Researcher: The target is a TIGR04076 family protein, possibly one domain of it: MMDVLEIRVHEIRGKCPVHREGDRITVDDHEIDLERTDALCTHALSTILHYTTILERNWCPVELGLTVDGDEEHAYMQCVDPGEPYTDGGTVIFQVRGLR

The starting minibinder is: QNFDRVVEFEHRGFRVKVQMKPLSPKSDEYAQELATVARNNIDLDVRDGMADLLPPVIRFRQKNGEVIVQIVIEPLN

Predicted structure:
Amino acid sequence: MMDVLEIRVHEIRGKCPVHREGDRITVDDHEIDLERTDALCTHALSTILHYTTILERNWCPVELGLTVDGDEEHAYMQCVDPGEPYTDGGTVIFQVRGLR
Amino acid sequence: QNFDRVVEFEHRGFRVKVQMKPLSPKSDEYAQELATVARNNIDLDVRDGMADLLPPVIRFRQKNGEVIVQIVIEPLN
């Protein structure tokens, strides 16, 4: 069981006006800890809340299909922006890990 | 907590209340953005059969311990 989830910006494809690589978002039992959060894009927030609810209760990245090479230590998700050519923005890839 | 920006609505069998402090001249716009976030979160959880896992309260907490945003989600029944 994970007490706190750390969500890091792992990769940005294209442009993001809010996030920079390595930025952190911290979720502690349905609370966004702004002291340990560098930036928070509202467009990504619905997806973040949805998956962190699941991952906090049942850490299972492989079973959920959110990781690669059997890596049970990290889960990955993206923001909703598909990037060019469909928008002028970009796609942010987040990496999630548990902090015990 | 002294919240003075409140957006309240019903969505898919839930009563939602977004409460926030006025943090900037754009706080009304931000409150509406958070209402959209809450609506989308409910839609995703309902779509995936996870409506019973919706957290009843979501909070944004500052380093001084103060809660500046609170989103309350209650079943109507």

Modeller: All structures and binding outcomes here are computed predictions, not measurements.

Researcher: What is N41V in the binder likely to do to binding?

Modeller: Likely enhance it. In the binder's first helix, N41 only grazes target S46, L49 and H50, whereas valine rests against S46 and L49. Binder N40 gains a hydrogen bond to target S46 as binder V37 loses one. A small nonpolar side chain probably suits this partly greasy surface better than an amide. This mutant becomes the parent.

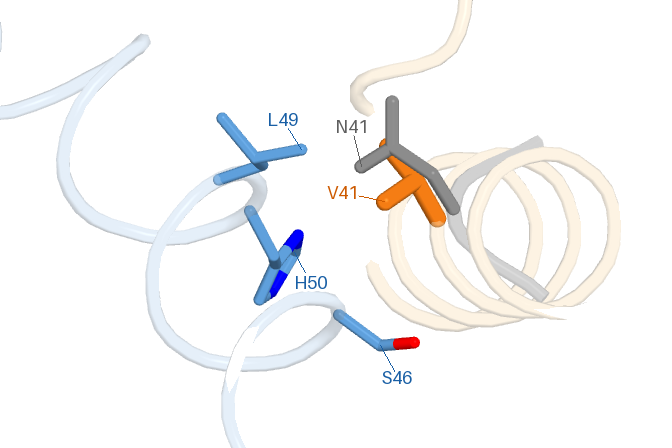
N41V beside target S46, L49 and H50, with the old side chain gray, the new one orange and target residues blue. The close-ups each come from a single predicted structure, whose polar contacts are dashed; only those that persist from model to model count as bonds in the text.

Researcher: Would the R59I mutant bind weaker than the parent, or stronger?

Modeller: Weaker, most likely. Position 59 is on the binder's third strand, and both residues make backbone hydrogen bonds with target H30 and I32 while lying against E31. The contacts don't explain the loss, though removing a positive charge beside that glutamate may matter. R59 stays.

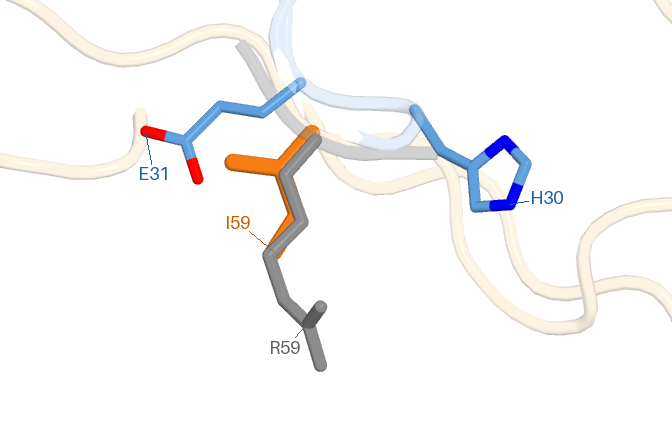
R59I with target H30 and E31.

Researcher: To decide what to keep, should we expect D45H to bind worse than the parent?

Modeller: No, it should bind better. D45, in the first helix, hydrogen-bonds to target H50. Histidine keeps that bond, packs against H50 and adds a bond to target T53, although binder V37 and V41 lose some packing. Its ring seems useful for offering both polar atoms and a flat surface. D45H is carried forward.

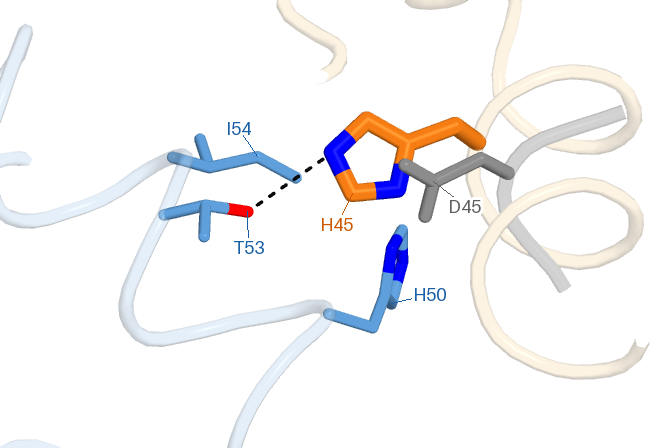
D45H with target H50, T53 and I54.

Researcher: What is H45Y+P55H likely to do to binding?

Modeller: Likely diminish it greatly. In the parent, helix residue H45 bonds to target H50 and T53, and loop residue P55 sits against target H30 and T53. The mutant has no reliable modelled placement, so its contacts are unknown. Tyrosine may be too long, or the loop may need proline's rigidity; the pair can't tell us which. Neither is kept.

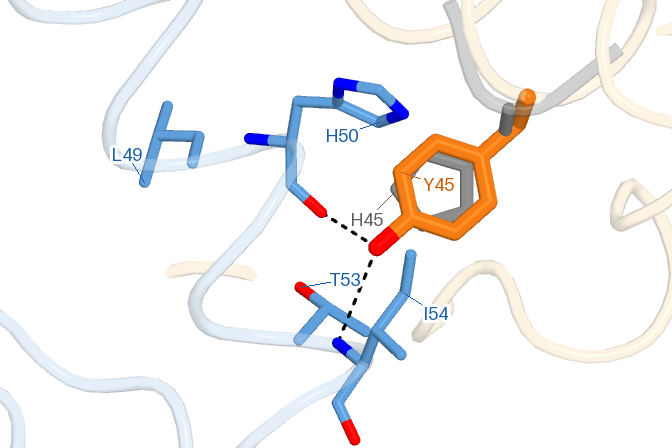
H45Y with target L49, H50, T53 and I54.

Researcher: Would I58L bind weaker than the parent, or stronger?

Modeller: Much weaker, most likely. I58, on the third strand, packs against target L49, and with leucine the complex can't be modelled with confidence. The two residues are the same size, so I suspect shape: isoleucine branches next to the backbone, which favors strands. I58 stays.

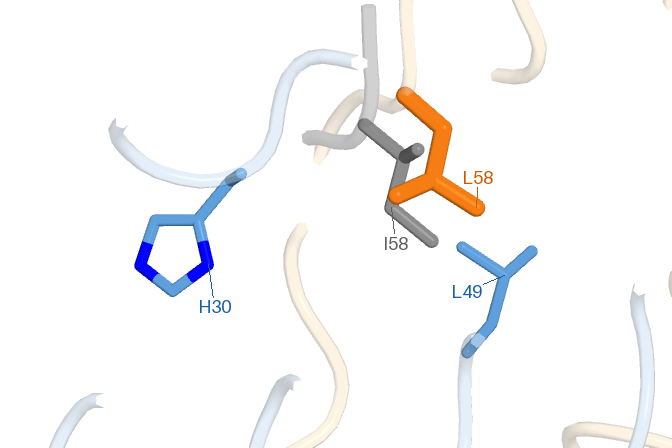
I58L with target H30 and L49.

Researcher: Should V37N+L44V bind worse than the parent?

Modeller: Yes, far worse by prediction. Both sit in the first helix, where V37 contacts target L45 and L44 contacts target H50. No trustworthy arrangement emerges for the mutant. Putting an amide against a leucine could hurt, as could shortening residue 44, but this mutant doesn't separate them. The parent stands.

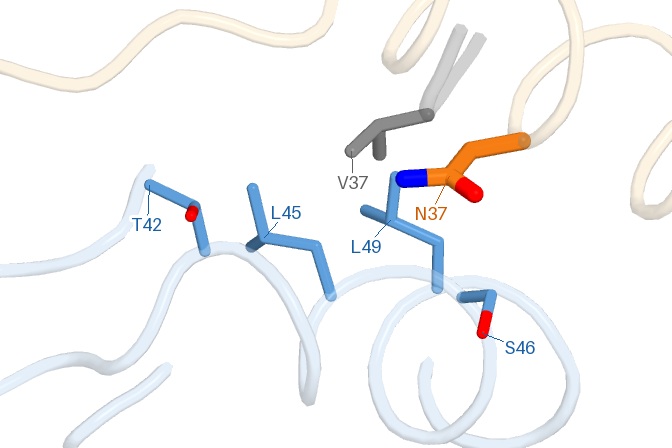
V37N with target T42, L45, S46 and L49.

Researcher: What is M50F likely to do to binding?

Modeller: Likely enhance it. M50, in a loop after the first helix, touches target I54. Phenylalanine keeps that contact and reaches target L64 too, so a broad, rigid ring probably covers this hydrophobic patch better than a flexible chain. This is the new parent.

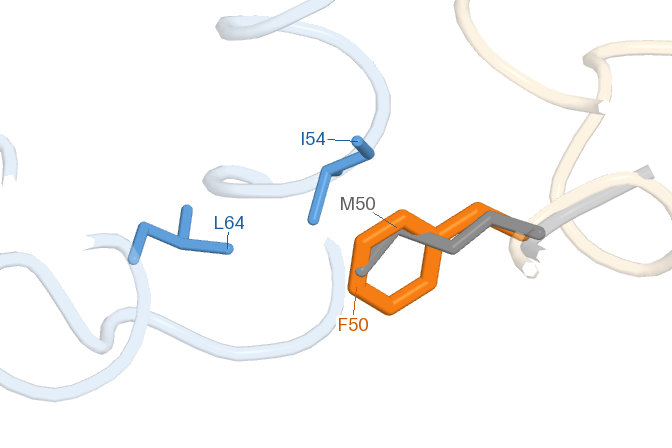
M50F with target I54 and L64.

Researcher: Would K21P+R61V bind weaker or stronger?

Modeller: Stronger, most likely. Loop position 21 has no lasting target contact as either residue. On the third strand, R61 forms a salt bridge with target E31; valine packs against E31 instead and retains the backbone bonds to target I32 and L34. Valine may steady the strand, or proline the loop, so neither gets sole credit. Both join the parent.

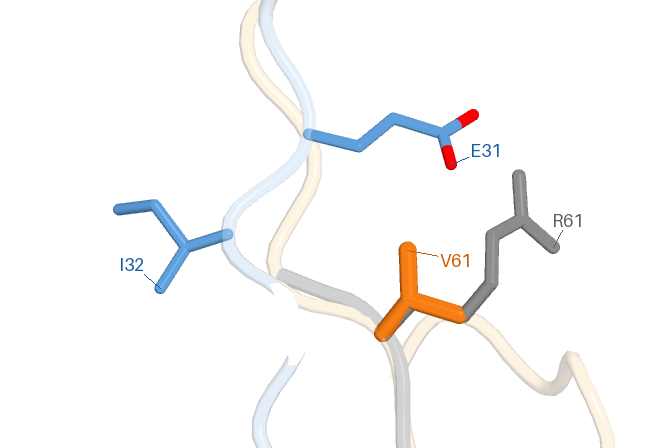
R61V with target E31 and I32.

Researcher: For our choice of designs, should V41A+F60L bind worse than the parent?

Modeller: Yes, it is expected to be far worse. Helix residue V41 rests on target S46, which alanine hardly reaches. Strand residue F60 fits among target I32, L34, L40 and L45, while leucine holds only I32. Binder Y30 and N40 also lose their contacts with target T42 and S46. Either smaller side chain could be responsible, and both are dropped.

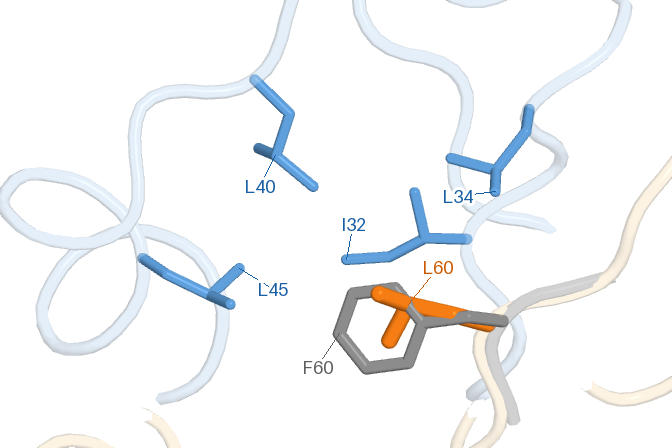
F60L with target I32, L34, L40 and L45.

Researcher: What is I58R likely to do to binding?

Modeller: Likely diminish it. Arginine keeps the strand's contact with target L49, adds one with H30 and hydrogen-bonds to T53, but binder H45 loses its own bond to T53 and its packing on target I54. The new contacts may come at a neighbor's expense, and arginine, like leucine, lacks isoleucine's branch near the backbone. We keep I58.

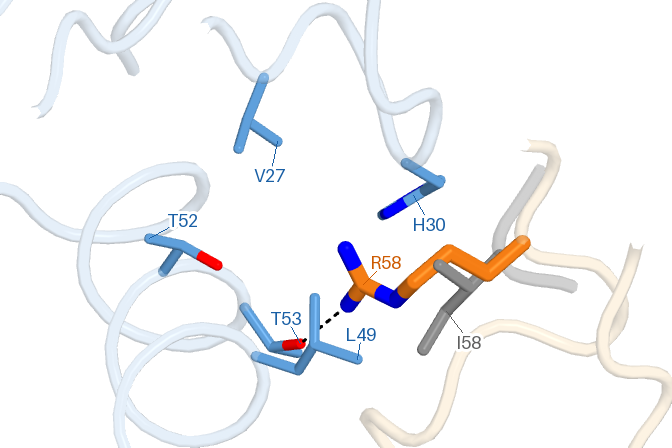
I58R with target V27, H30, L49, T52 and T53.

Researcher: Would F60L alone bind weaker than the parent, or stronger?

Modeller: Much weaker, most likely. Again leucine touches target I32 but loses L34, L40 and L45. This mutation suffices for a large predicted loss, presumably because it leaves a hydrophobic pocket underfilled. The effect of V41A remains unknown, and F60 stays.

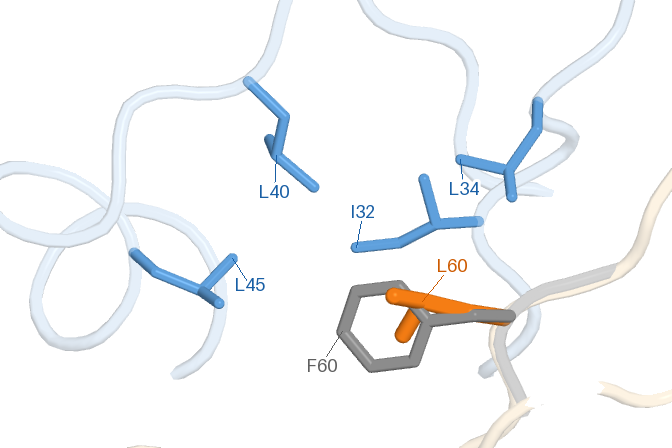
F60L alone, with target I32, L34, L40 and L45.

Researcher: Should V61M bind worse than the parent?

Modeller: Yes, far worse in the prediction. Methionine preserves the strand's backbone bonds to target I32 and L34 and its packing on E31, while binder Y30 slips off target T42. The local contacts don't account for such a drop; perhaps a flexible side chain supports the strand less well. V61 is retained.

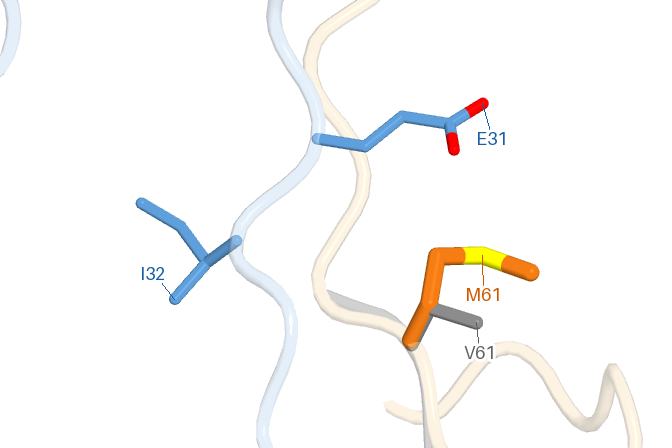
V61M with target E31 and I32.

Researcher: What is V61L likely to do to binding?

Modeller: Likely diminish it, though less than methionine. The contacts with target E31, I32 and L34 are again unchanged. Being hydrophobic is evidently not enough, and valine's preference for strands would fit both results. The parent is unchanged.

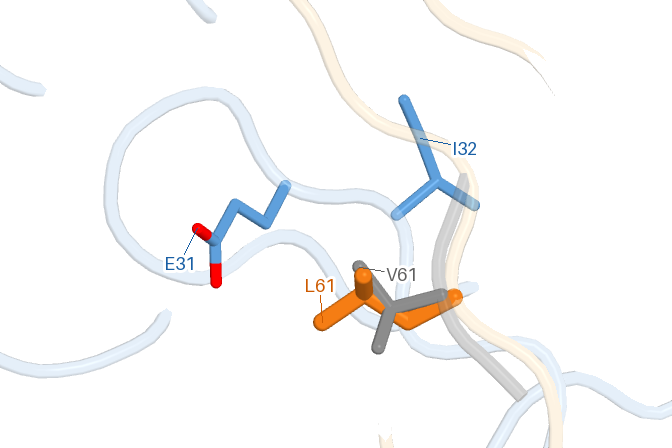
V61L with target E31 and I32.

Researcher: Would L44V alone bind weaker or stronger?

Modeller: Much weaker, most likely. Valine still touches target H50, but along the same binder helix N40 loses packing on target S46, H45 loses I54, and D48 loses its hydrogen bond to H50. Binder L53 gains contact with target R57. Valine is less comfortable in helices than leucine and may shift this stretch. It could account for the earlier V37N+L44V result, leaving V37N unresolved. L44 stays.

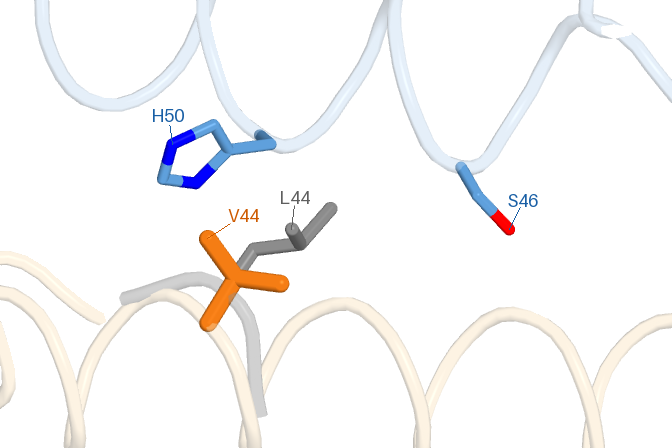
L44V with target S46 and H50.

Researcher: In deciding what to keep, should we expect Q62V to bind worse than the parent?

Modeller: Yes, it is predicted to be worse. Q62, in the loop after the third strand, only brushes target L34, while valine packs against it. Binder L53 picks up target R57, and binder Y30 loses T42. These contacts give no clear explanation; the loop may simply prefer glutamine, which we keep.

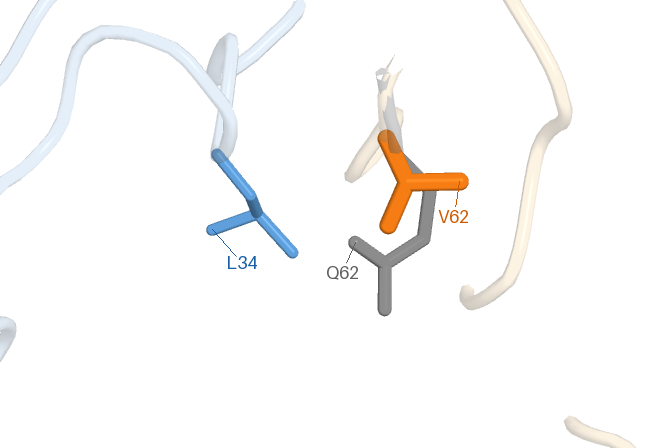
Q62V with target L34.

Researcher: What is F50A likely to do to binding?

Modeller: Likely diminish it greatly. The loop's phenylalanine covers target I54 and L64, whereas alanine scarcely reaches I54 and loses L64. Together with the gain over methionine, this suggests the patch rewards a large hydrophobic surface. F50 remains.

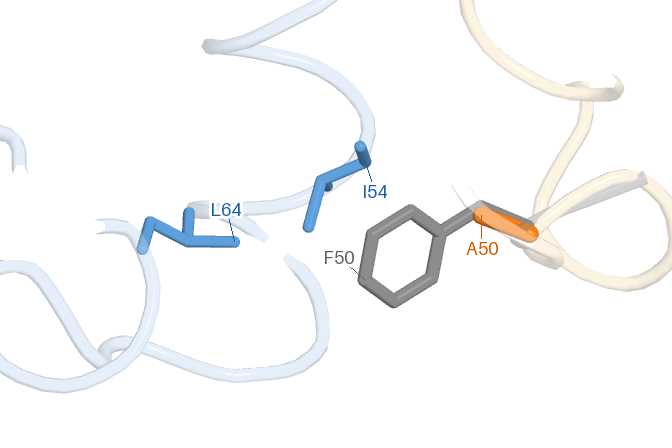
F50A with target I54 and L64.

Researcher: Would L44S bind weaker than the parent, or stronger?

Modeller: Weaker, most likely. Serine still contacts target H50, while binder Y30 loses target T42. It does less harm than valine despite being smaller, so size alone isn't the explanation. Leucine probably combines good coverage of H50 with better helix support than either, and it stays.

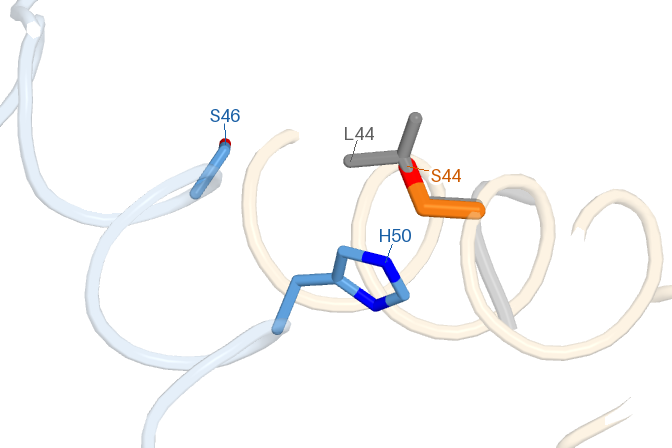
L44S with target S46 and H50.

Researcher: Should D48N bind worse than the parent?

Modeller: Yes, worse is the prediction. D48, late in the first helix, both hydrogen-bonds to target H50 and packs against it. Asparagine keeps only the bond, and binder Y30 again leaves target T42. A carboxylate may be the better partner for that histidine, so D48 is kept.

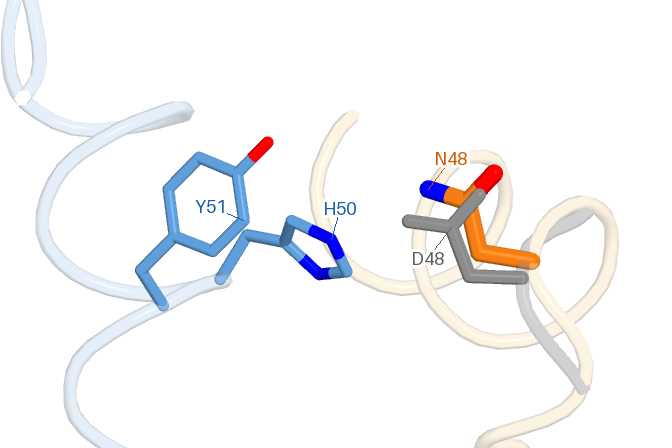
D48N with target H50 and Y51.

Researcher: Which design is best overall?

Modeller: The one carrying K21P+N41V+D45H+M50F+R61V. It is predicted to bind far better than the starting design, with a confidently modelled interface. Its sequence is: QNFDRVVEFEHRGFRVKVQMPPLSPKSDEYAQELATVARNVIDLHVRDGFADLLPPVIRFVQKNGEVIVQIVIEPLN

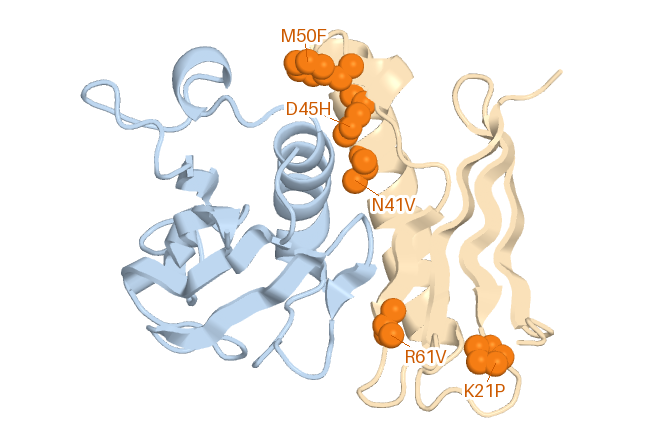
The whole final complex, with the target pale blue, the binder pale orange and side chains that differ from the start as orange spheres.

Researcher: What does this target want from a binder?

Modeller: The predictions favor a strand and a helix working together. The binder strand pairs through backbone hydrogen bonds with target H30, I32 and L34. It does best with isoleucine at 58 against target L49, arginine at 59 beside target E31, where the final model shows a salt bridge, a large aromatic at 60 in the hydrophobic pocket, and compact valine at 61.

On the binder helix, the predictions favor valine at 41 against target S46, with leucine at 44, histidine at 45 and aspartate at 48 gathered around target H50. That binder histidine also bonds to target T53. In the following loop, phenylalanine at 50 covers target I54 and L64.

They argue against shrinking binder F50 or F60, removing the charge at 59 or 48, and treating hydrophobic residues as interchangeable at 44, 58 or 61. Extra contacts alone, as with I58R and Q62V, don't ensure better predicted binding: the side chain apparently has to suit its own backbone and neighbors too.